Reading an antibody interface with acylphosphatase

Our target is acylphosphatase from Gammaproteobacteria, and our binder is an antibody Fv. All structures and outcomes here come from a prediction model, so real binding may differ.

Target: MTKRTIRVRVSGHVQGVGYREFVRRHAERWGLTGHAINQDDGAVEVIACGEATAIAELIDLLWEGPPAADVIEVSVEEATLIAPASFTTS

Starting design: VH: EVKLLESGPGLVAPSESLSITCTISGFSITERGVSWIRQPPGKGLEWLGVIWAKGLKQFNSLFKSRLSITRDNSKSQVFLEMDSLQTDDTAMYYCAKDEGHLIIDYWGQGTSVTVSS VL: EIVMTQSPKFMSTSIGDRVNITCKATQNVIFFLTWYQQKPGQSPQALIFLADHRFTGVPARFTGSGSGTDFTLTINNVKSEDLADYFCLQNNKIPLTFGSGTKLEIK

Modelled complex:
């Protein structure tokens, strides 16, 4: 089993709407580690590490977001960094 | 057993509209999306668009102005409509199941559409 | 749009051989790459998803590898039923784009 790490940039109306916690809850349920961090320009950066199938499900979720979010773009890059042992927000 | 079956007109005159029906069994179109793909003779496959389980639609921008994708959940059918056909729209047309994140796992048999006068 | 370049366009091989078919993307598709088999007169059948995961029922002699822009489908111990066209599909970005295909023949 090969674990993968991706970096995702999510833009739109995604700060102040519960987006990071929404992502964290689902990521933990799917066994993913990483983070969701607000960016100065209004975007959210998501790092996710785990099984490729769980990452694919997370990406679909990132497009949906919580009810108050309005996602405009989900930009995915492969990352080589080792994610933390859990999924965090800040 | 997942099955998708396309039914279309076969022959269409230029400038007319195309309508193809995808009849589905073995999964619910309210739980999985359906994509449309075509292959012109001697050319590569072209993805046209998708209708997702919740009804959201996404289209290849090259075709978006003349495509419509709709469905009838009670009949388990998805419909492709394309306006203003030209001869280069001649192709084999497929519907296909989306397992999630545009992972296309099952394809229909395809239906041949020829656009000529 | 992301262009997927497949090689070779056609390949002649013998039963029992090992075959490699490659897809190269013009942009990073990470691991969002699916492989298909299409036998003459049949619809495509899915082989590999997410670069290296076999679909249920696909024989273990089919394996996928690669990430980023370079991907390989390997067929070990080729059998007569493997005579088909093979093609890849990137599913990282819309529009989805397909490789041009590889025709596999037996000598």

Residues are numbered sequentially along each chain, not by an antibody scheme. The Fv sits across a target helix and the neighboring strands. Light-chain F31 lies against target R4, I6, A52 and I55, while light-chain F32 and L50 cover the helix around A56. Light-chain I30 rests on target V76 to E78, and heavy-chain H101 meets target A56, I59 and D60. Salt bridges join heavy-chain K54 to target E64 and light-chain D52 to target R4. Each mutant is compared with the parent, the best design so far.

What happens with heavy-chain E31K and light-chain N92I? Result: the pair is predicted to be helpful, and the mutant becomes the parent. In CDR-L3, N92 only grazes target V76, whereas I92 settles against it, a sensible match of greasy side chains. Light-chain F32 also reaches V76, and light-chain N28 gains a hydrogen bond to target E78. Heavy-chain 31 has no lasting contact either way, though we cannot rule out its contribution.

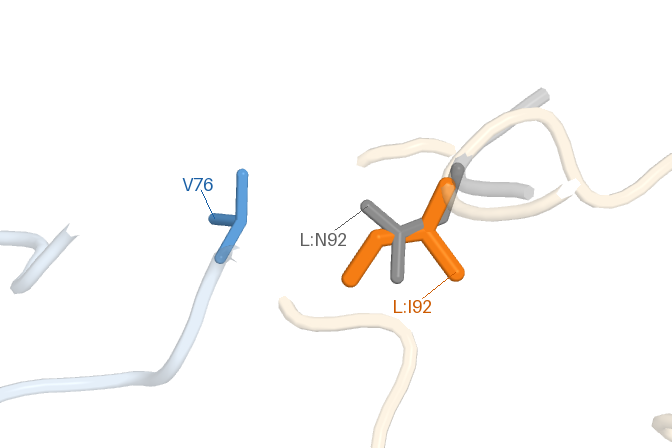
Light-chain N92I beside target V76, with the old side chain gray, the new one orange and target residues blue. Here and below, any dashes link polar atoms that lie close in one sampled model; the text counts only contacts that most of the models share.

How does light-chain L50F, in CDR-L2, fare? Result: it is expected to reduce affinity. Leucine covers target A52, T53 and A56; phenylalanine loses T53, and light-chain I30 loses touch with target I6. The rigid ring probably fits this stretch of helix less well.

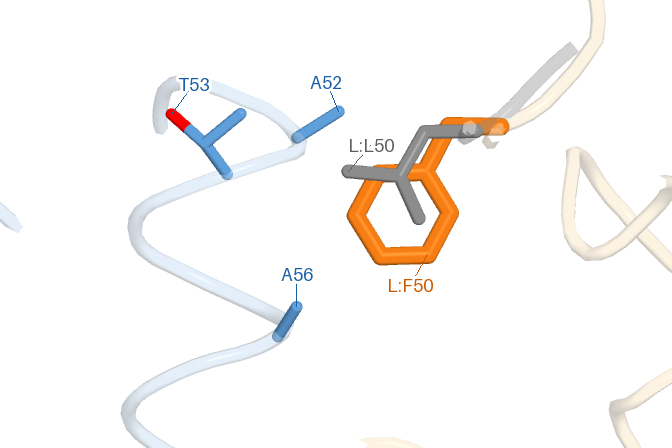
Light-chain L50F with target A52, T53 and A56.

What about light-chain F31D with L50I? Result: we expect a far weaker binder. No reliable pose emerges, so the new contacts are unknown. Putting a charge where CDR-L1 meets target I6 and I55 is plausibly costly, but L50 changes too.

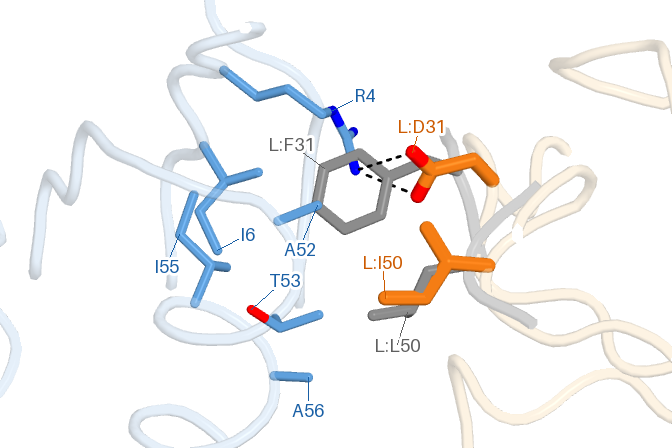
Light-chain F31D and L50I with target R4, I6, A52, T53, I55 and A56.

Suppose we make heavy-chain K54Q and light-chain F31I? Result: the mutant is far inferior by the score. Again the model cannot place the Fv with confidence. Glutamine cannot keep the salt bridge to target E64, and isoleucine lacks the ring's breadth; either could matter.

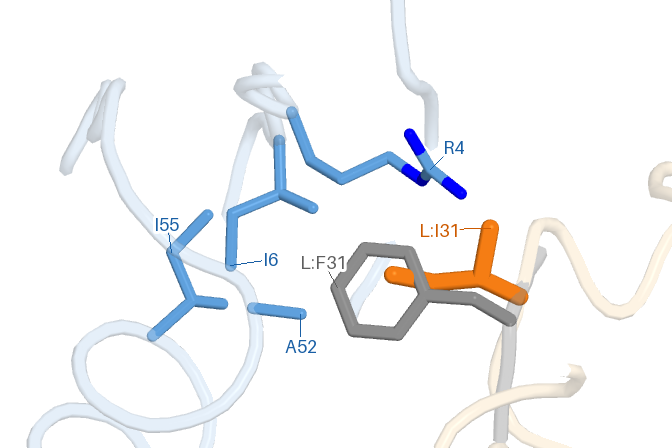
Light-chain F31I with target R4, I6, A52 and I55.

What does heavy-chain W52R do in CDR-H2? Result: it is expected to enhance affinity, and we carry it forward. Tryptophan has no consistent contact, while arginine forms a salt bridge with target D60 and lies against W63. Heavy-chain Q58 also reaches W63. These gains apparently outweigh the loss of the bridge from heavy-chain K54 to target E64.

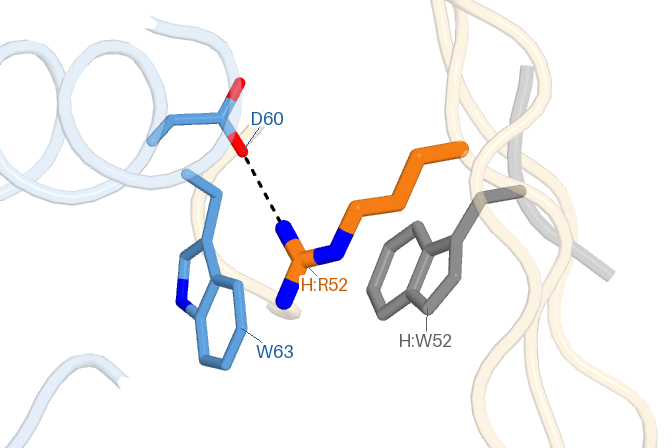
Heavy-chain W52R with target D60 and W63.

And light-chain F32M together with I92M? Result: this is predicted to be harmful. F32 spans target I59 and V76, but M32 only brushes A56 and I59. M92 keeps its contact with V76, while light-chain I30 loses target E77. Flexible methionine may cover this hydrophobic patch less well than a ring.

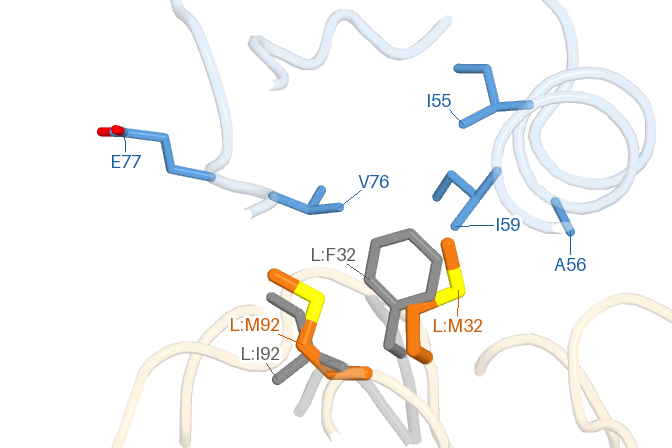
Light-chain F32M and I92M with target I55, A56, I59, V76 and E77.

Where does heavy-chain L56I leave us? Result: it is predicted to be harmless, with no gain, so the parent stays. Leucine rests on target W63 and isoleucine scarcely reaches it, suggesting that this CDR-H2 contact contributes little.

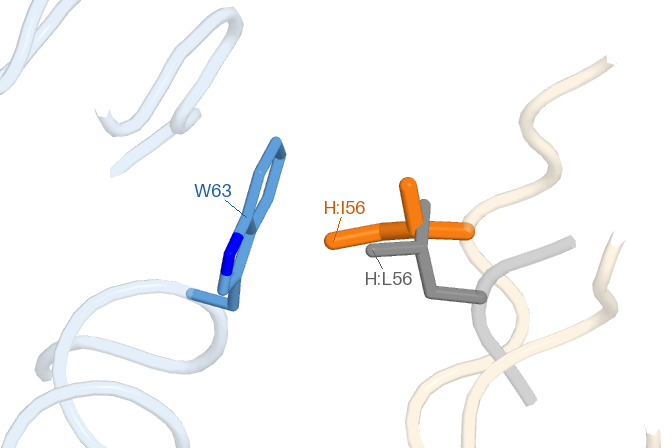
Heavy-chain L56I beside target W63.

What follows from heavy-chain R52H and light-chain H53N? Result: a weaker binder is expected. Shorter and mostly neutral, heavy-chain H52 gives up the salt bridge to target D60 and the contact with W63. Light-chain N53 leaves target T53 and only skims A52. Heavy-chain K54 regains its bridge to target E64, apparently without making up the difference.

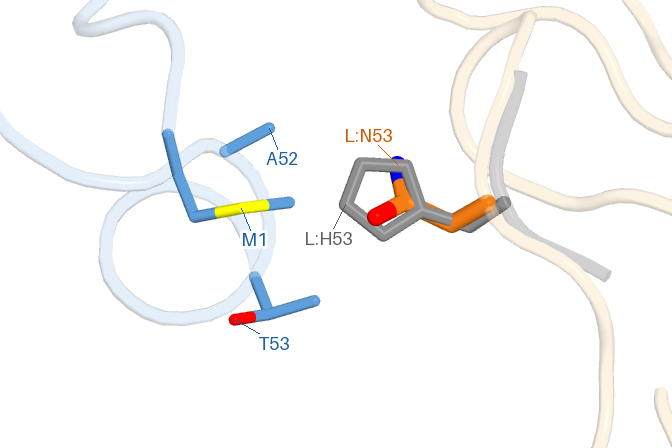
Light-chain H53N with target M1, A52 and T53.

How about light-chain F31D and F32L, both in CDR-L1? Result: the pair is expected to reduce affinity sharply. D31 forms a salt bridge with target R4 but abandons I6, A52 and I55. L32 loses target V76 and makes only glancing contact with R4 and I59. One charge pair seems a poor trade for so much hydrophobic contact.

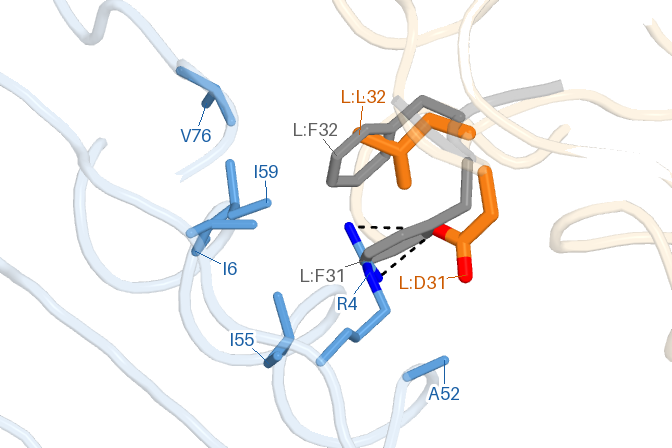
Light-chain F31D and F32L with target R4, I6, A52, I55, I59 and V76.

What if heavy-chain R52H comes with light-chain F49T? Result: the mutant is inferior by the score. H52 keeps target W63 here but again lacks the bridge to D60. The small threonine at framework position 49 no longer reaches target T53, and heavy-chain H101 stops pressing on target A56. Both R52H mutants are consistent with a need for arginine's charge, though neither isolates it.

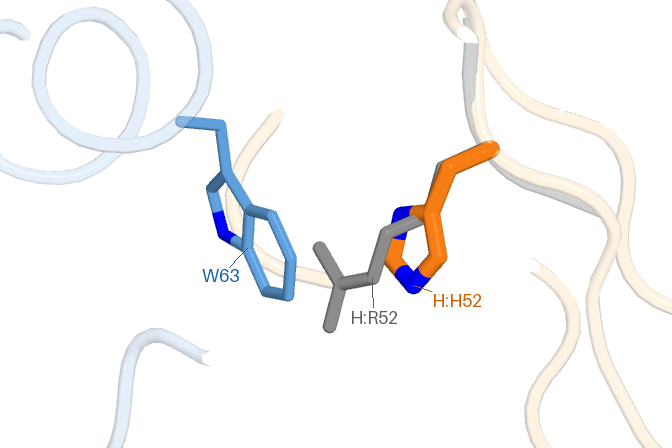
Heavy-chain R52H beside target W63, with the old binder laid onto the new pose.

What do heavy-chain H101K and light-chain H53F bring? Result: together they are predicted to be harmful. In CDR-H3, K101 gains a salt bridge to target E57 and keeps the backbone hydrogen bond to D60, but leaves I59. Light-chain F53 holds target T53 and adds M1, while light-chain F32 loses target V76. The lost hydrophobic contacts may outweigh the new ones.

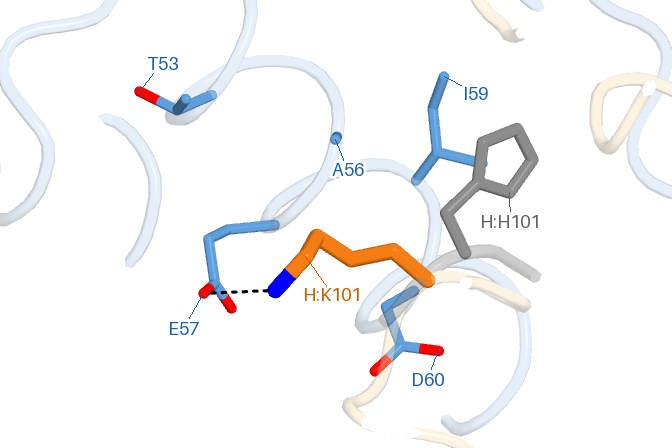
Heavy-chain H101K with target T53, A56, E57, I59 and D60.

Now take light-chain I30R with F31D: what do we get? Result: the expected affinity falls steeply. Arginine might seem suited to target E77 and E78, where I30 sits, but there is no trustworthy pose to check. Every mutant so far with F31D has fared far worse, which casts suspicion on that change.

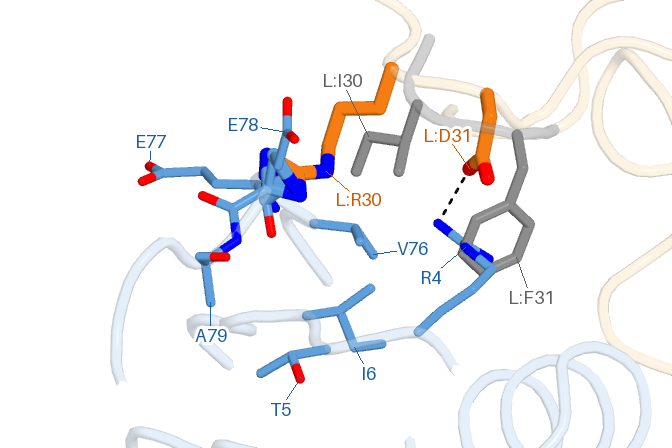
Light-chain I30R and F31D with target R4, T5, I6, V76, E77, E78 and A79.

What comes of heavy-chain I103L and light-chain L50V? Result: the mutant is about level by the score, and the parent stays. Heavy-chain 103 loses a faint contact with target A56, and the smaller light-chain V50 keeps only target A52. Meanwhile heavy-chain K54 hydrogen-bonds to the backbone of target A69 and heavy-chain L56 meets target I72, perhaps compensating.

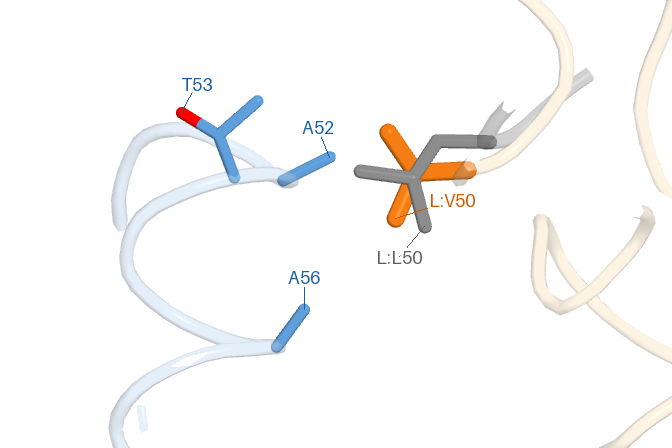
Light-chain L50V with target A52, T53 and A56.

How do heavy-chain D98V and D105A, in CDR-H3, play out? Result: the mutant is expected to be a stronger binder and becomes the parent. Neither new side chain holds a contact with the target. However, D98 lay near the like charge of target D60, so removing it probably relieves repulsion, although D105A may share the credit. Heavy-chain R32 gains a salt bridge to target E57, and heavy-chain H101 trades its backbone hydrogen bond with target D60 for one with the backbone of A56.

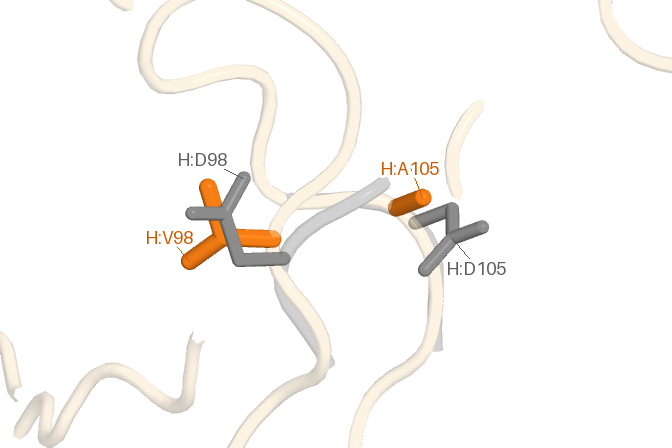
Heavy-chain D98V and D105A, with no target residue close enough to be drawn.

What about light-chain F31I with H53Q? Result: these changes are expected to reduce affinity. I31 touches only target R4, giving up I6, A52 and I55, and Q53 loses target T53. Being hydrophobic seems insufficient at position 31; the ring's reach probably matters too.

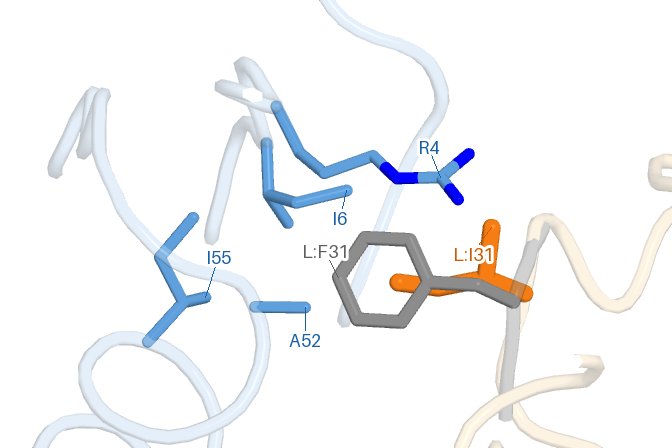
Light-chain F31I with target R4, I6, A52 and I55.

And heavy-chain H101N with light-chain H53K? Result: the pair is predicted to be harmless but no better, so we keep the parent. N101 preserves the contacts with target A56 and I59, along with the backbone hydrogen bond, which needs no particular side chain. Light-chain K53 only grazes target E51, A52 and T53, and light-chain F49 loses T53, at little apparent cost.

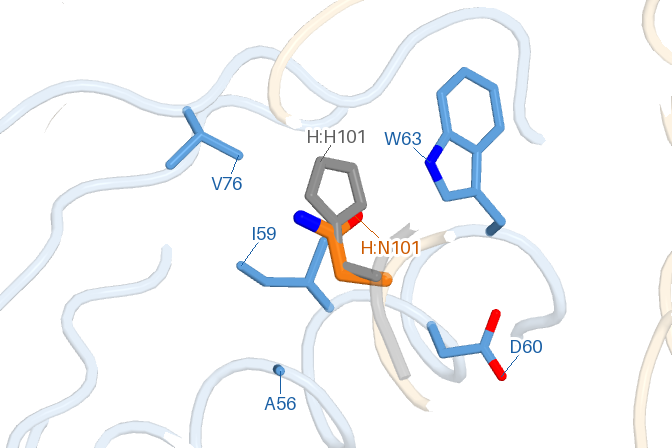
Heavy-chain H101N with target A56, I59, D60, W63 and V76.

The best design carries heavy-chain E31K, W52R, D98V and D105A with light-chain N92I. It is far superior to the start by the score, and its interface is confidently predicted, with the bridge from heavy-chain K54 to target E64 back in place.

Final design: VH: EVKLLESGPGLVAPSESLSITCTISGFSITKRGVSWIRQPPGKGLEWLGVIRAKGLKQFNSLFKSRLSITRDNSKSQVFLEMDSLQTDDTAMYYCAKVEGHLIIAYWGQGTSVTVSS VL: EIVMTQSPKFMSTSIGDRVNITCKATQNVIFFLTWYQQKPGQSPQALIFLADHRFTGVPARFTGSGSGTDFTLTINNVKSEDLADYFCLQNIKIPLTFGSGTKLEIK

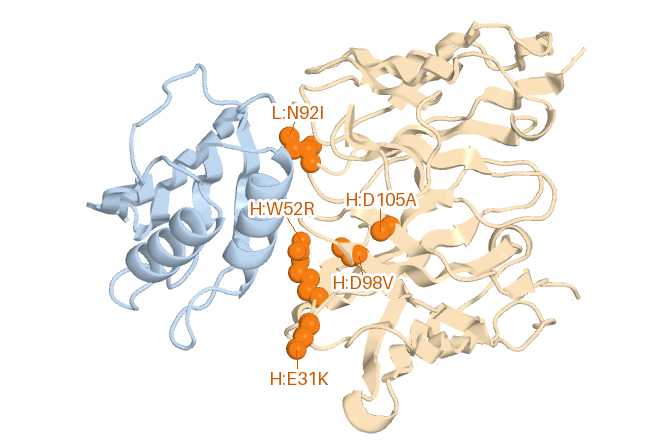
The whole final complex, with the target pale blue, the binder pale orange and side chains that differ from the start as orange spheres.

So what does this target want? The predictions favor hydrophobic cover between its helix and strands: phenylalanine at light-chain 31 over target R4, I6, A52 and I55, phenylalanine at light-chain 32 over I59 and V76, and isoleucine at light-chain 92 against V76. Light-chain 50 suits a modest aliphatic side chain, and heavy-chain 101 accepts histidine or asparagine against target A56 and I59.

Along the acidic side of the helix, they favor positive charge: heavy-chain R52 at target D60 and W63, heavy-chain R32 at E57, and heavy-chain K54 at E64. They argue against an acid near target D60, a ring at light-chain 50, shrinking the CDR-L1 phenylalanines, and giving up hydrophobic contact to gain a salt bridge.